# A nanobody against a Selenomonas immunity protein

The nanobody covered a patch of strands and flanking loops on the Immunity protein 40 domain-containing protein from Selenomonas, a surface mixing aromatic, aliphatic and charged side chains. All structures were computer models, and every effect on binding was predicted from them rather than measured.

Target sequence: MDSKAIVPMEMLEKSISLKSIGFNELAWYGKDAIKAIEYLSNNGTLILGGDVYIISEQRIKLTYDSWYYIPTENRTHQENIDAAKEKAISYIQHFIRKNGNDYLYSIIF

Starting nanobody: QVQLQESGGGLVQPGGSLRLSCAASGTNIKNSYLGWYRQAPGKERELVASIFGYDRTLYAESVEGRFTISRDNVKNTLYLQMNSLKPEDTAMYYCRDKTRASWGQGTQVTVSS

Computed backbone of the complex, before any changes:
């Protein structure tokens, strides 16, 4: 599991497993997802995107909402990391403002 | 006006194989975030596989090792190769351009003896 292997134990402990809906992946509530994105990006990880989920009555459901970043060849690797980080954080902040704090975000890198 | 057209579904016996295609127009799928989803009667539409960047893929555990998502950027087409099919794989299959929130119309896969 990509995100499980390279986030700090503190971030792992705040994660929610997506195993109940058939994925060996982790997701975070928005505030924690932003912290995980910052950590990963600051440690050289290119964030490719993520998917949005909601917990409703103790069940995890897809919302079918996602974001993604496409690295470009006219940027350096570090510039792509920084742009991807900004895209991800901006998406999550906007989603929180529009829909509230009850959503979970997976992070794909 | 993104348009996604699925094809390649059908009736197949358990253990069989199918390849689904999703032809895209009105968008360039190169470097896109794309996925295959499925919906069985009475169930919510679930993610089967996604592909992002060039080679980063994600599979539901129920299909991992049996299904392969891929794309052909020249043909602007997304694929799902489905091997070792099981009755539980019976569903309507949809492709999605996740960035533009676009769905195809679906193609039926039925796995029955």
């Amino acid at each position: 599991m990509d995100s499980k292997a390279i986030v700090p134990m503190e971030m792992l402990e705040k994660s929610i497993s997506l195993k109940s809906i058939g994925f060996n992946e982790l997701a975070w509530y928005g505030k924690d997802a932003i912290k995980a994105i910052e950590y990963l990006s600051n440690n050289g990880t290119l964030i490719l995107g993520g998917d949005v989920y909601i917990i409703s009555e103790q069940r995890i459901k897809l919302t079918y909402d996602s974001w993604y970043y496409i690295p470009t060849e006219n940027r350096t690797h570090q510039e792509n990391i920084d742009a991807a980080k900004e895209k991800a954080i901006s998406y999550i902040q906007h989603f929180i403002r529009k829909n509230g704090n009850d959503y979970l975000y997976s992070i794909i890198f | 006006q993104v348009q996604l057209q699925e094809s390649g579904g059908g009736l197949v016996q358990p253990g069989g194989s199918l390849r689904l295609s999703c032809a895209a127009s009105g968008t360039n799928i190169k470097n896109s975030y794309l996925g295959w989803y499925r919906q069985a009667p009475g169930k919510e539409r679930e993610l089967v596989a996604s592909i992002f960047g060039y080679d980063r893929t994600l599979y539901a555990e129920s299909v991992e090792g049996r299904f392969t998502i891929s794309r052909d950027n020249v043909k602007n087409t997304l694929y799902l190769q489905m091997n070792s099919l099981k009755p539980e794989d019976t569903a309507m299959y949809y492709c999605r351009d996740k960035t533009r929130a676009s769905w195809g119309q679906g193609t039926q896969v039925t796995v029955s003896s």

Numbering is sequential along each chain and follows no antibody scheme. The binder's variable loops, CDR1, CDR2 and CDR3, gathered over target Leu48, Asp51, Ser66, Tyr68 and Ile108. Its framework rested against target Phe23 and Tyr64 and formed salt bridges with target Lys19 and Lys61. Each design was built from, and compared with, the best so far, called the incumbent.

## Around target Ile70, Phe23, Tyr64 and Phe109

N31T with S32I left predicted affinity about the same, and the starting nanobody remained the incumbent. In CDR1, Asn31 had rested on target Ile70, which threonine only grazed, while isoleucine at 32 merely brushed target Tyr68. Binder Tyr33 also lost its packing against target Ile108, at no evident net cost.

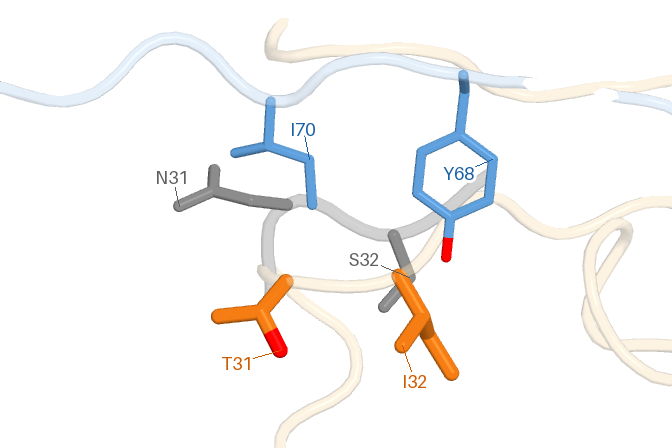
N31T and S32I beside target Tyr68 and Ile70, with old side chains gray, new ones orange and target residues blue. Each close-up shows one of several predicted models, with close polar atoms joined by dashes; the description keeps to bonds found in a majority of the models.

L58Y was predicted to weaken binding greatly. The CDR2 leucine had lain against target Phe23 and Glu25, and with tyrosine there the nanobody could not be placed reliably. A rigid aromatic ring may have been too bulky for that space.

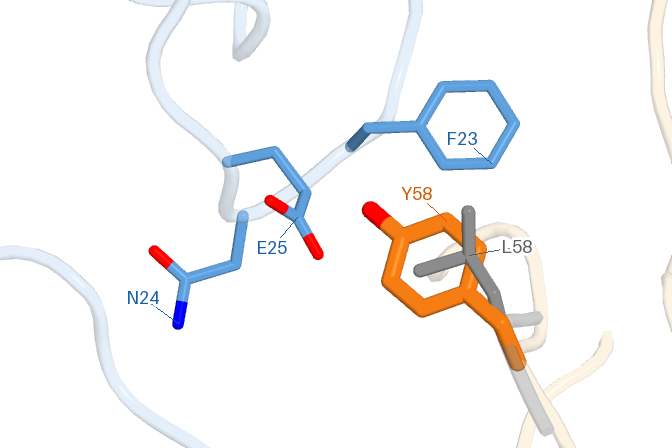
L58Y near target Phe23, Asn24 and Glu25.

With R96F, predicted affinity was lower. The CDR3 arginine had donated a hydrogen bond to the backbone of target Tyr64, whereas phenylalanine could only lean on that residue. Nonpolar contact apparently did not make up for a charged, polar side chain.

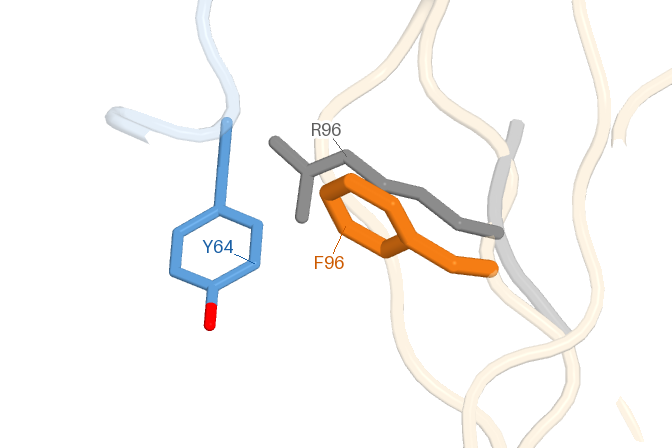
R96F next to target Tyr64.

Together, R56S and T99D lowered predicted affinity sharply. In CDR2, Arg56 had touched target Leu48 and hydrogen-bonded to the backbone of target Phe109, while CDR3 Thr99 had sat against target Tyr68. Neither replacement held a steady contact, and new packing on target Pro71 and Tyr64 evidently did not compensate.

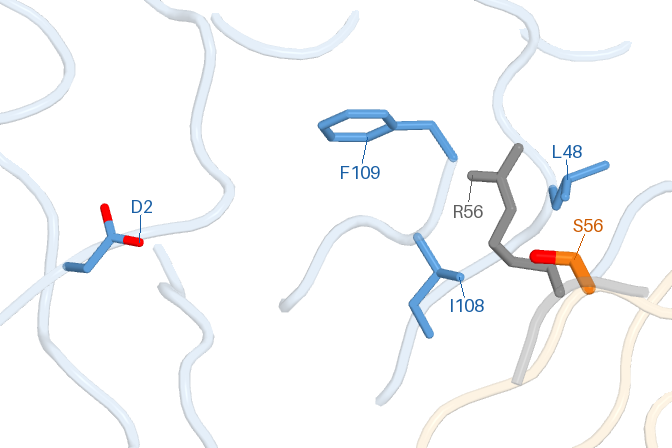
R56S with target Leu48, Ile108 and Phe109.

## The strands carrying target Asp51 and Tyr68

The CDR3 pair R96E and K98T was predicted to weaken binding severely. No dependable model of the complex emerged. Threonine could not reproduce the salt bridge from binder Lys98 to target Asp51, and glutamate could not donate arginine's hydrogen bond to the target Tyr64 backbone. Either loss might have been responsible.

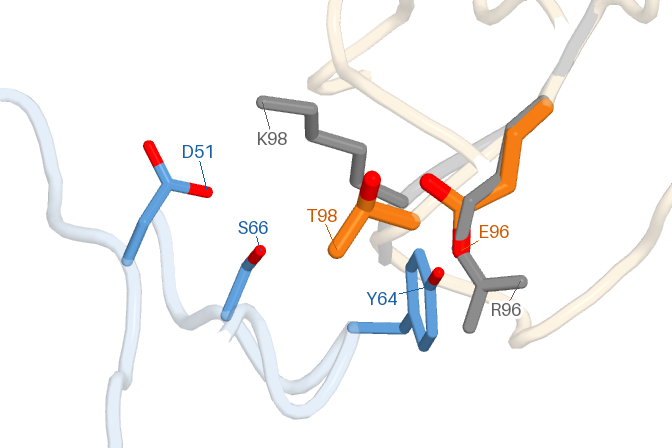
R96E and K98T laid onto the earlier design's pose, near target Asp51, Tyr64 and Ser66.

Y33R gave a much lower predicted affinity. This CDR1 tyrosine had hydrogen-bonded to target Asp51 and nestled among target Ser66, Tyr68 and Ile108. Arginine might seem a natural partner for aspartate, but the binding geometry became uncertain, suggesting that opposite charge could not replace the fit of a ring and hydroxyl.

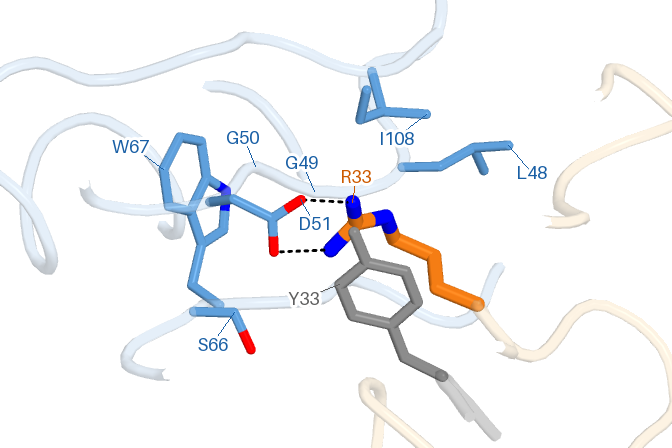
Y33R among target Asp51, Ser66 and Ile108.

S32R with T99S was predicted to strengthen binding, and this design became the incumbent. Binder Ser32 had only skimmed target Tyr68, whereas the longer arginine formed a hydrogen bond to it. Serine at 99 kept threonine's packing on the same tyrosine, and binder Asn31 loosened from target Ile70. The new bond was a plausible cause, although neither substitution was tested alone.

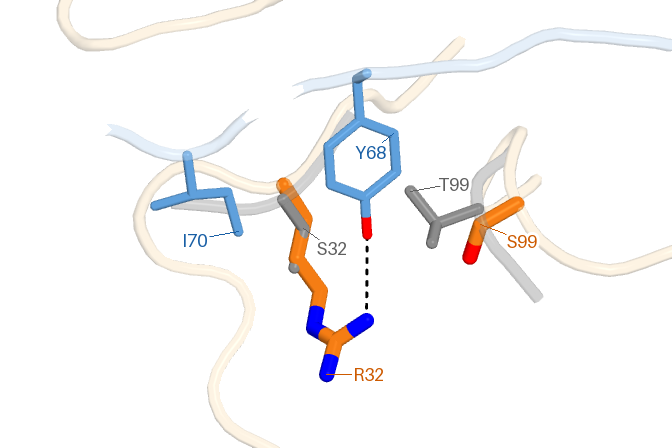
S32R and T99S beside target Tyr68 and Ile70.

On the new incumbent, Y33R again reduced predicted affinity steeply. The tyrosine's hydrogen bond to target Asp51 and its surrounding packing gave way to a complex with no trustworthy arrangement. Having Arg32 next door in the binder did not rescue it.

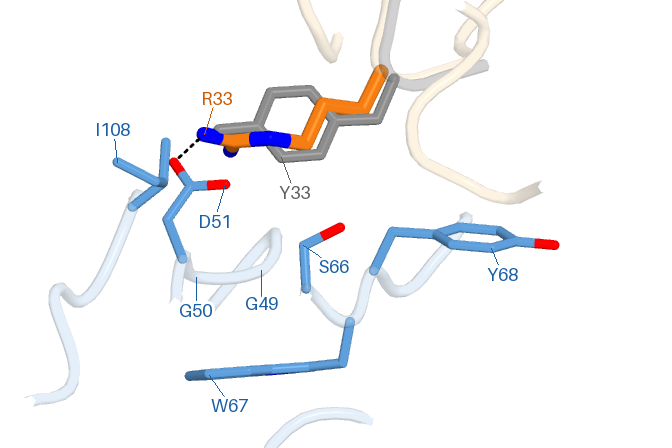
Y33R near target Asp51, Ser66, Tyr68 and Ile108.

## The edge of CDR1, and CDR2 over target Leu48

N28T raised predicted affinity and was carried forward. Neither asparagine nor threonine at this CDR1 position made a lasting contact with the target. Binder Arg96 gained packing against target Tyr64, but the contacts did not clearly explain the improvement.

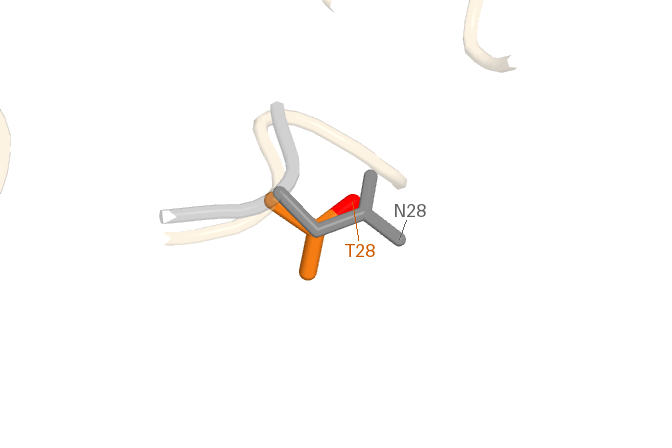
N28T, with no target residue close enough to be drawn.

Predicted affinity was far lower after Y33L and F52M. Leucine at 33 touched target Leu48 and Tyr68 but had no hydroxyl to offer target Asp51. In CDR2, Phe52 had spanned target Leu48 and Ile108, and methionine retained only the latter. Both changes may have contributed.

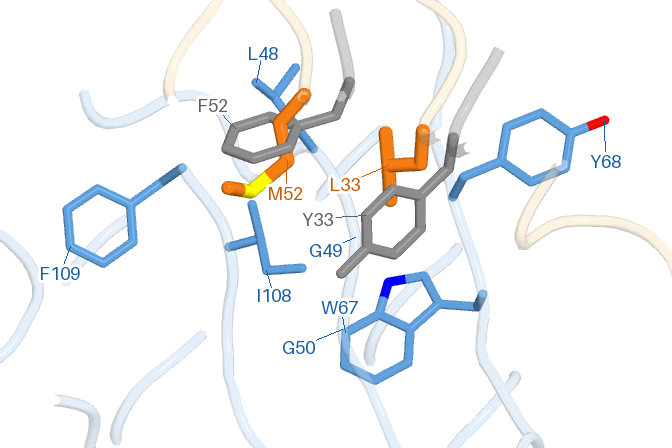
Y33L and F52M with target Leu48, Tyr68 and Ile108.

F52R with Y54F was predicted to strengthen binding, and both joined the incumbent. Arginine preserved the packing on target Leu48 and Ile108, reached target Tyr68 and hydrogen-bonded to the target Phe109 backbone. Its aliphatic stem and polar tip seemed to suit a greasy patch bordered by exposed backbone, though its contribution was not isolated. The ring at binder position 54 moved from target Leu46 and Pro71 to Leu48. The backbone of binder Gly53 gained a hydrogen bond to target Tyr68 as binder Arg32 lost its own.

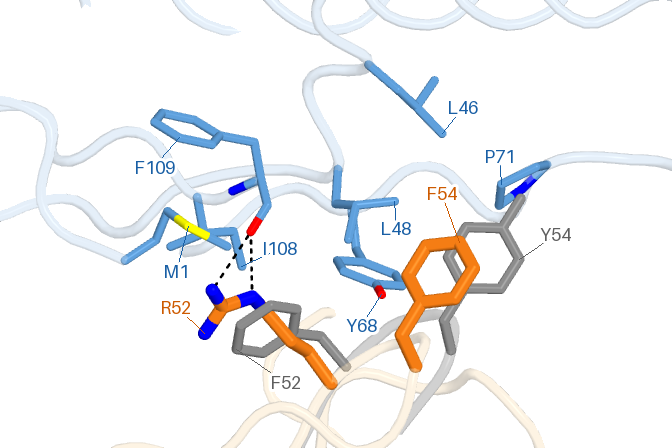
F52R and Y54F among target Leu46, Leu48, Tyr68, Pro71, Ile108 and Phe109.

N31D made no appreciable difference to predicted affinity and was not kept. Like asparagine, aspartate stayed at the fringe of target Tyr68 and Ile70, where a negative charge appeared to matter little.

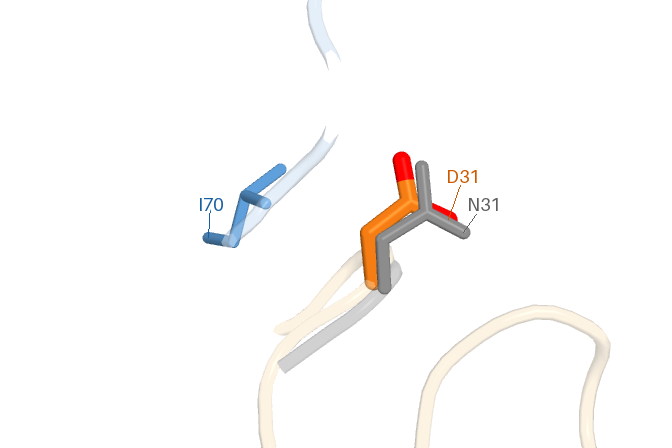
N31D beside target Ile70.

R52W was predicted to weaken binding. Tryptophan covered target Leu48, Gly49, Gly50 and Ile108, but gave up arginine's contact with target Tyr68 and its bond to the target Phe109 backbone. The hydrogen bond from binder Gly53 to target Tyr68 also disappeared. These interactions were probably worth more than a broad aromatic surface.

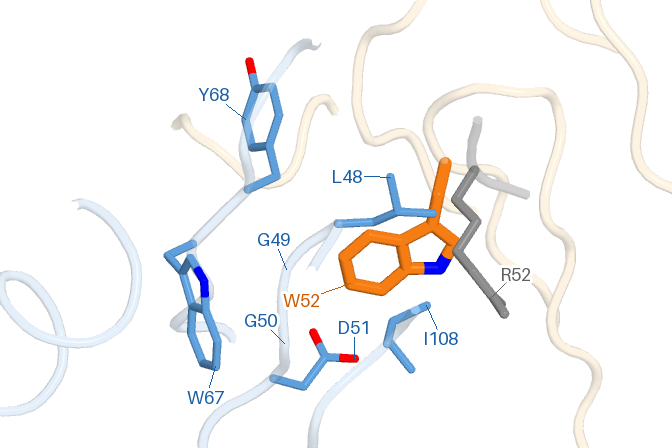
R52W over target Leu48, Gly49, Gly50 and Ile108.

Combining Y33R and R56S made predicted affinity much lower. The substitutions removed the side chains that had hydrogen-bonded to target Asp51 and the target Phe109 backbone, and the nanobody found no convincing placement. Since Y33R had been damaging alone, this said little about binder position 56.

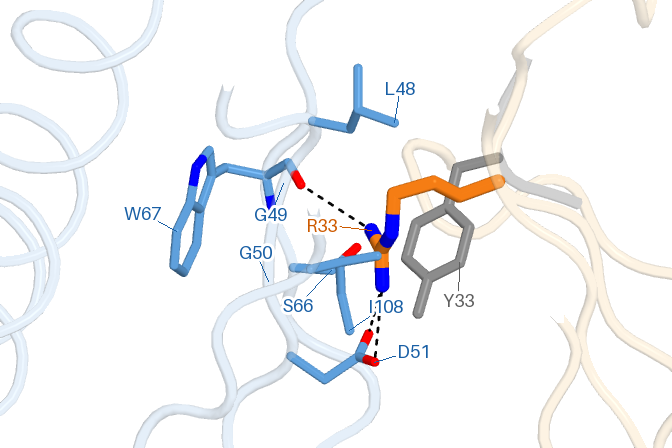
Y33R with target Leu48, Asp51, Ser66 and Ile108.

After F54M, predicted affinity was essentially unchanged, and the incumbent kept phenylalanine. Methionine did not maintain the ring's contact with target Leu48, which implied that this piece of CDR2 packing contributed little.

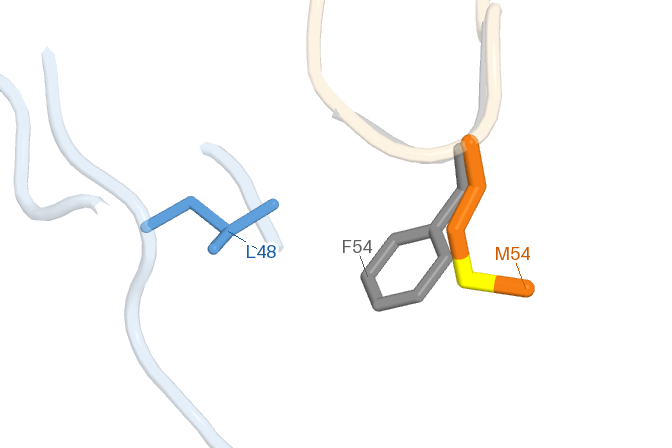
F54M next to target Leu48.

## Between target Glu25 and Tyr68

L58K with R96K left predicted affinity about level, so neither was adopted. Lysine at 58 retained leucine's packing on target Phe23 and Glu25 and added salt bridges to target Glu25 and Asp51. Lysine at 96 lost the hydrogen bond to the target Tyr64 backbone, and contacts around target Tyr68 were rearranged. Gains and losses may have cancelled.

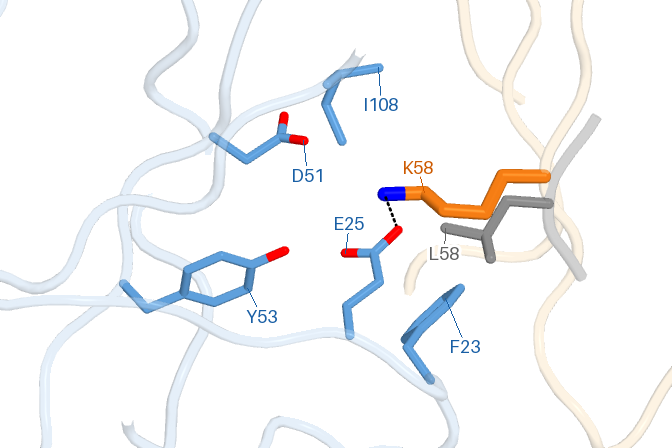
L58K near target Phe23, Glu25 and Asp51.

Y33F and G53D together were predicted to weaken binding greatly. The modelled complex was unreliable. Phenylalanine lacked the hydroxyl that had engaged target Asp51, while replacing the flexible CDR2 glycine could have disturbed its backbone bond to target Tyr68. The two explanations could not be separated.

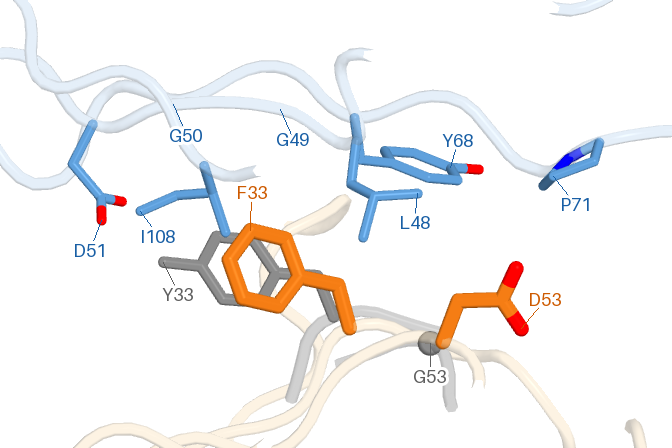
Y33F and G53D with target Leu48, Asp51, Tyr68 and Pro71.

For L58V with S99D, predicted affinity fell a long way. No clear binding arrangement was found. The shorter, branched valine may have fitted target Phe23 and Glu25 less well than leucine, and aspartate added charge where serine had lightly touched target Ser66 and Tyr68. Both designs containing binder Asp99 fared badly, but each carried another substitution.

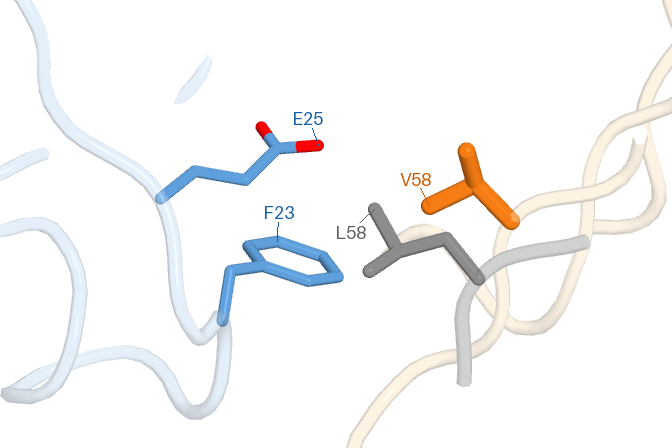
L58V beside target Phe23 and Glu25.

Y33L with F54Y gave a far lower predicted affinity. Leucine lay against target Leu48 and Ile108 without the bond to target Asp51, and tyrosine at 54 held no stable contact. Binder Arg52 gained a salt bridge to target Glu25 but lost its packing on target Tyr68 and its bond to target Phe109, suggesting a disturbance that spread beyond the substituted positions.

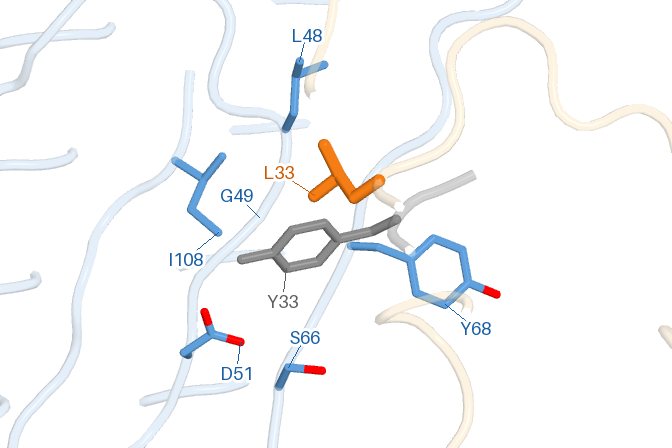
Y33L among target Leu48, Asp51, Tyr68 and Ile108.

## The whole interface

The best design carried N28T, S32R, F52R, Y54F and T99S. Its interface was modelled with confidence, and its predicted affinity was far higher than that of the starting nanobody.

Final nanobody: QVQLQESGGGLVQPGGSLRLSCAASGTTIKNRYLGWYRQAPGKERELVASIRGFDRTLYAESVEGRFTISRDNVKNTLYLQMNSLKPEDTAMYYCRDKSRASWGQGTQVTVSS

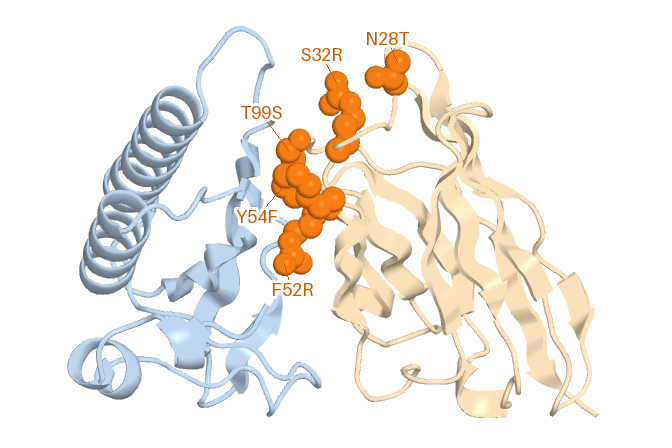
The final complex, with the target pale blue, the binder pale orange and side chains that differ from the start as orange spheres.

The predictions favored a tyrosine at binder position 33, bonded to target Asp51 and packed against target Tyr68 and Ile108. Every design that replaced it fared far worse, although only arginine was tried alone. They also favored long, positively charged hydrogen-bond donors: binder Arg52 and Arg56 at the target Phe109 backbone, Arg96 at the target Tyr64 backbone, and Lys98 opposite target Asp51. The evidence for positions 56 and 98 came only from paired substitutions.

Binder position 58 suited leucine, and tolerated lysine alongside R96K. The framework contacts, never varied, persisted: binder Tyr37, Arg45 and Trp103 on target Tyr64, binder Leu47 and Ala60 on target Phe23, and binder Glu44 and Glu61 with target Lys61 and Lys19. Binder positions 31 and 54 were more forgiving, and threonine was preferred to asparagine at 28 for no clear reason.

The predictions argued against arginine at binder position 33, tryptophan at 52, tyrosine at 58, phenylalanine at 96 and, less certainly, aspartate at 99. On this surface they favored side chains that combined packing with a well-placed hydrogen bond over added aromatic bulk.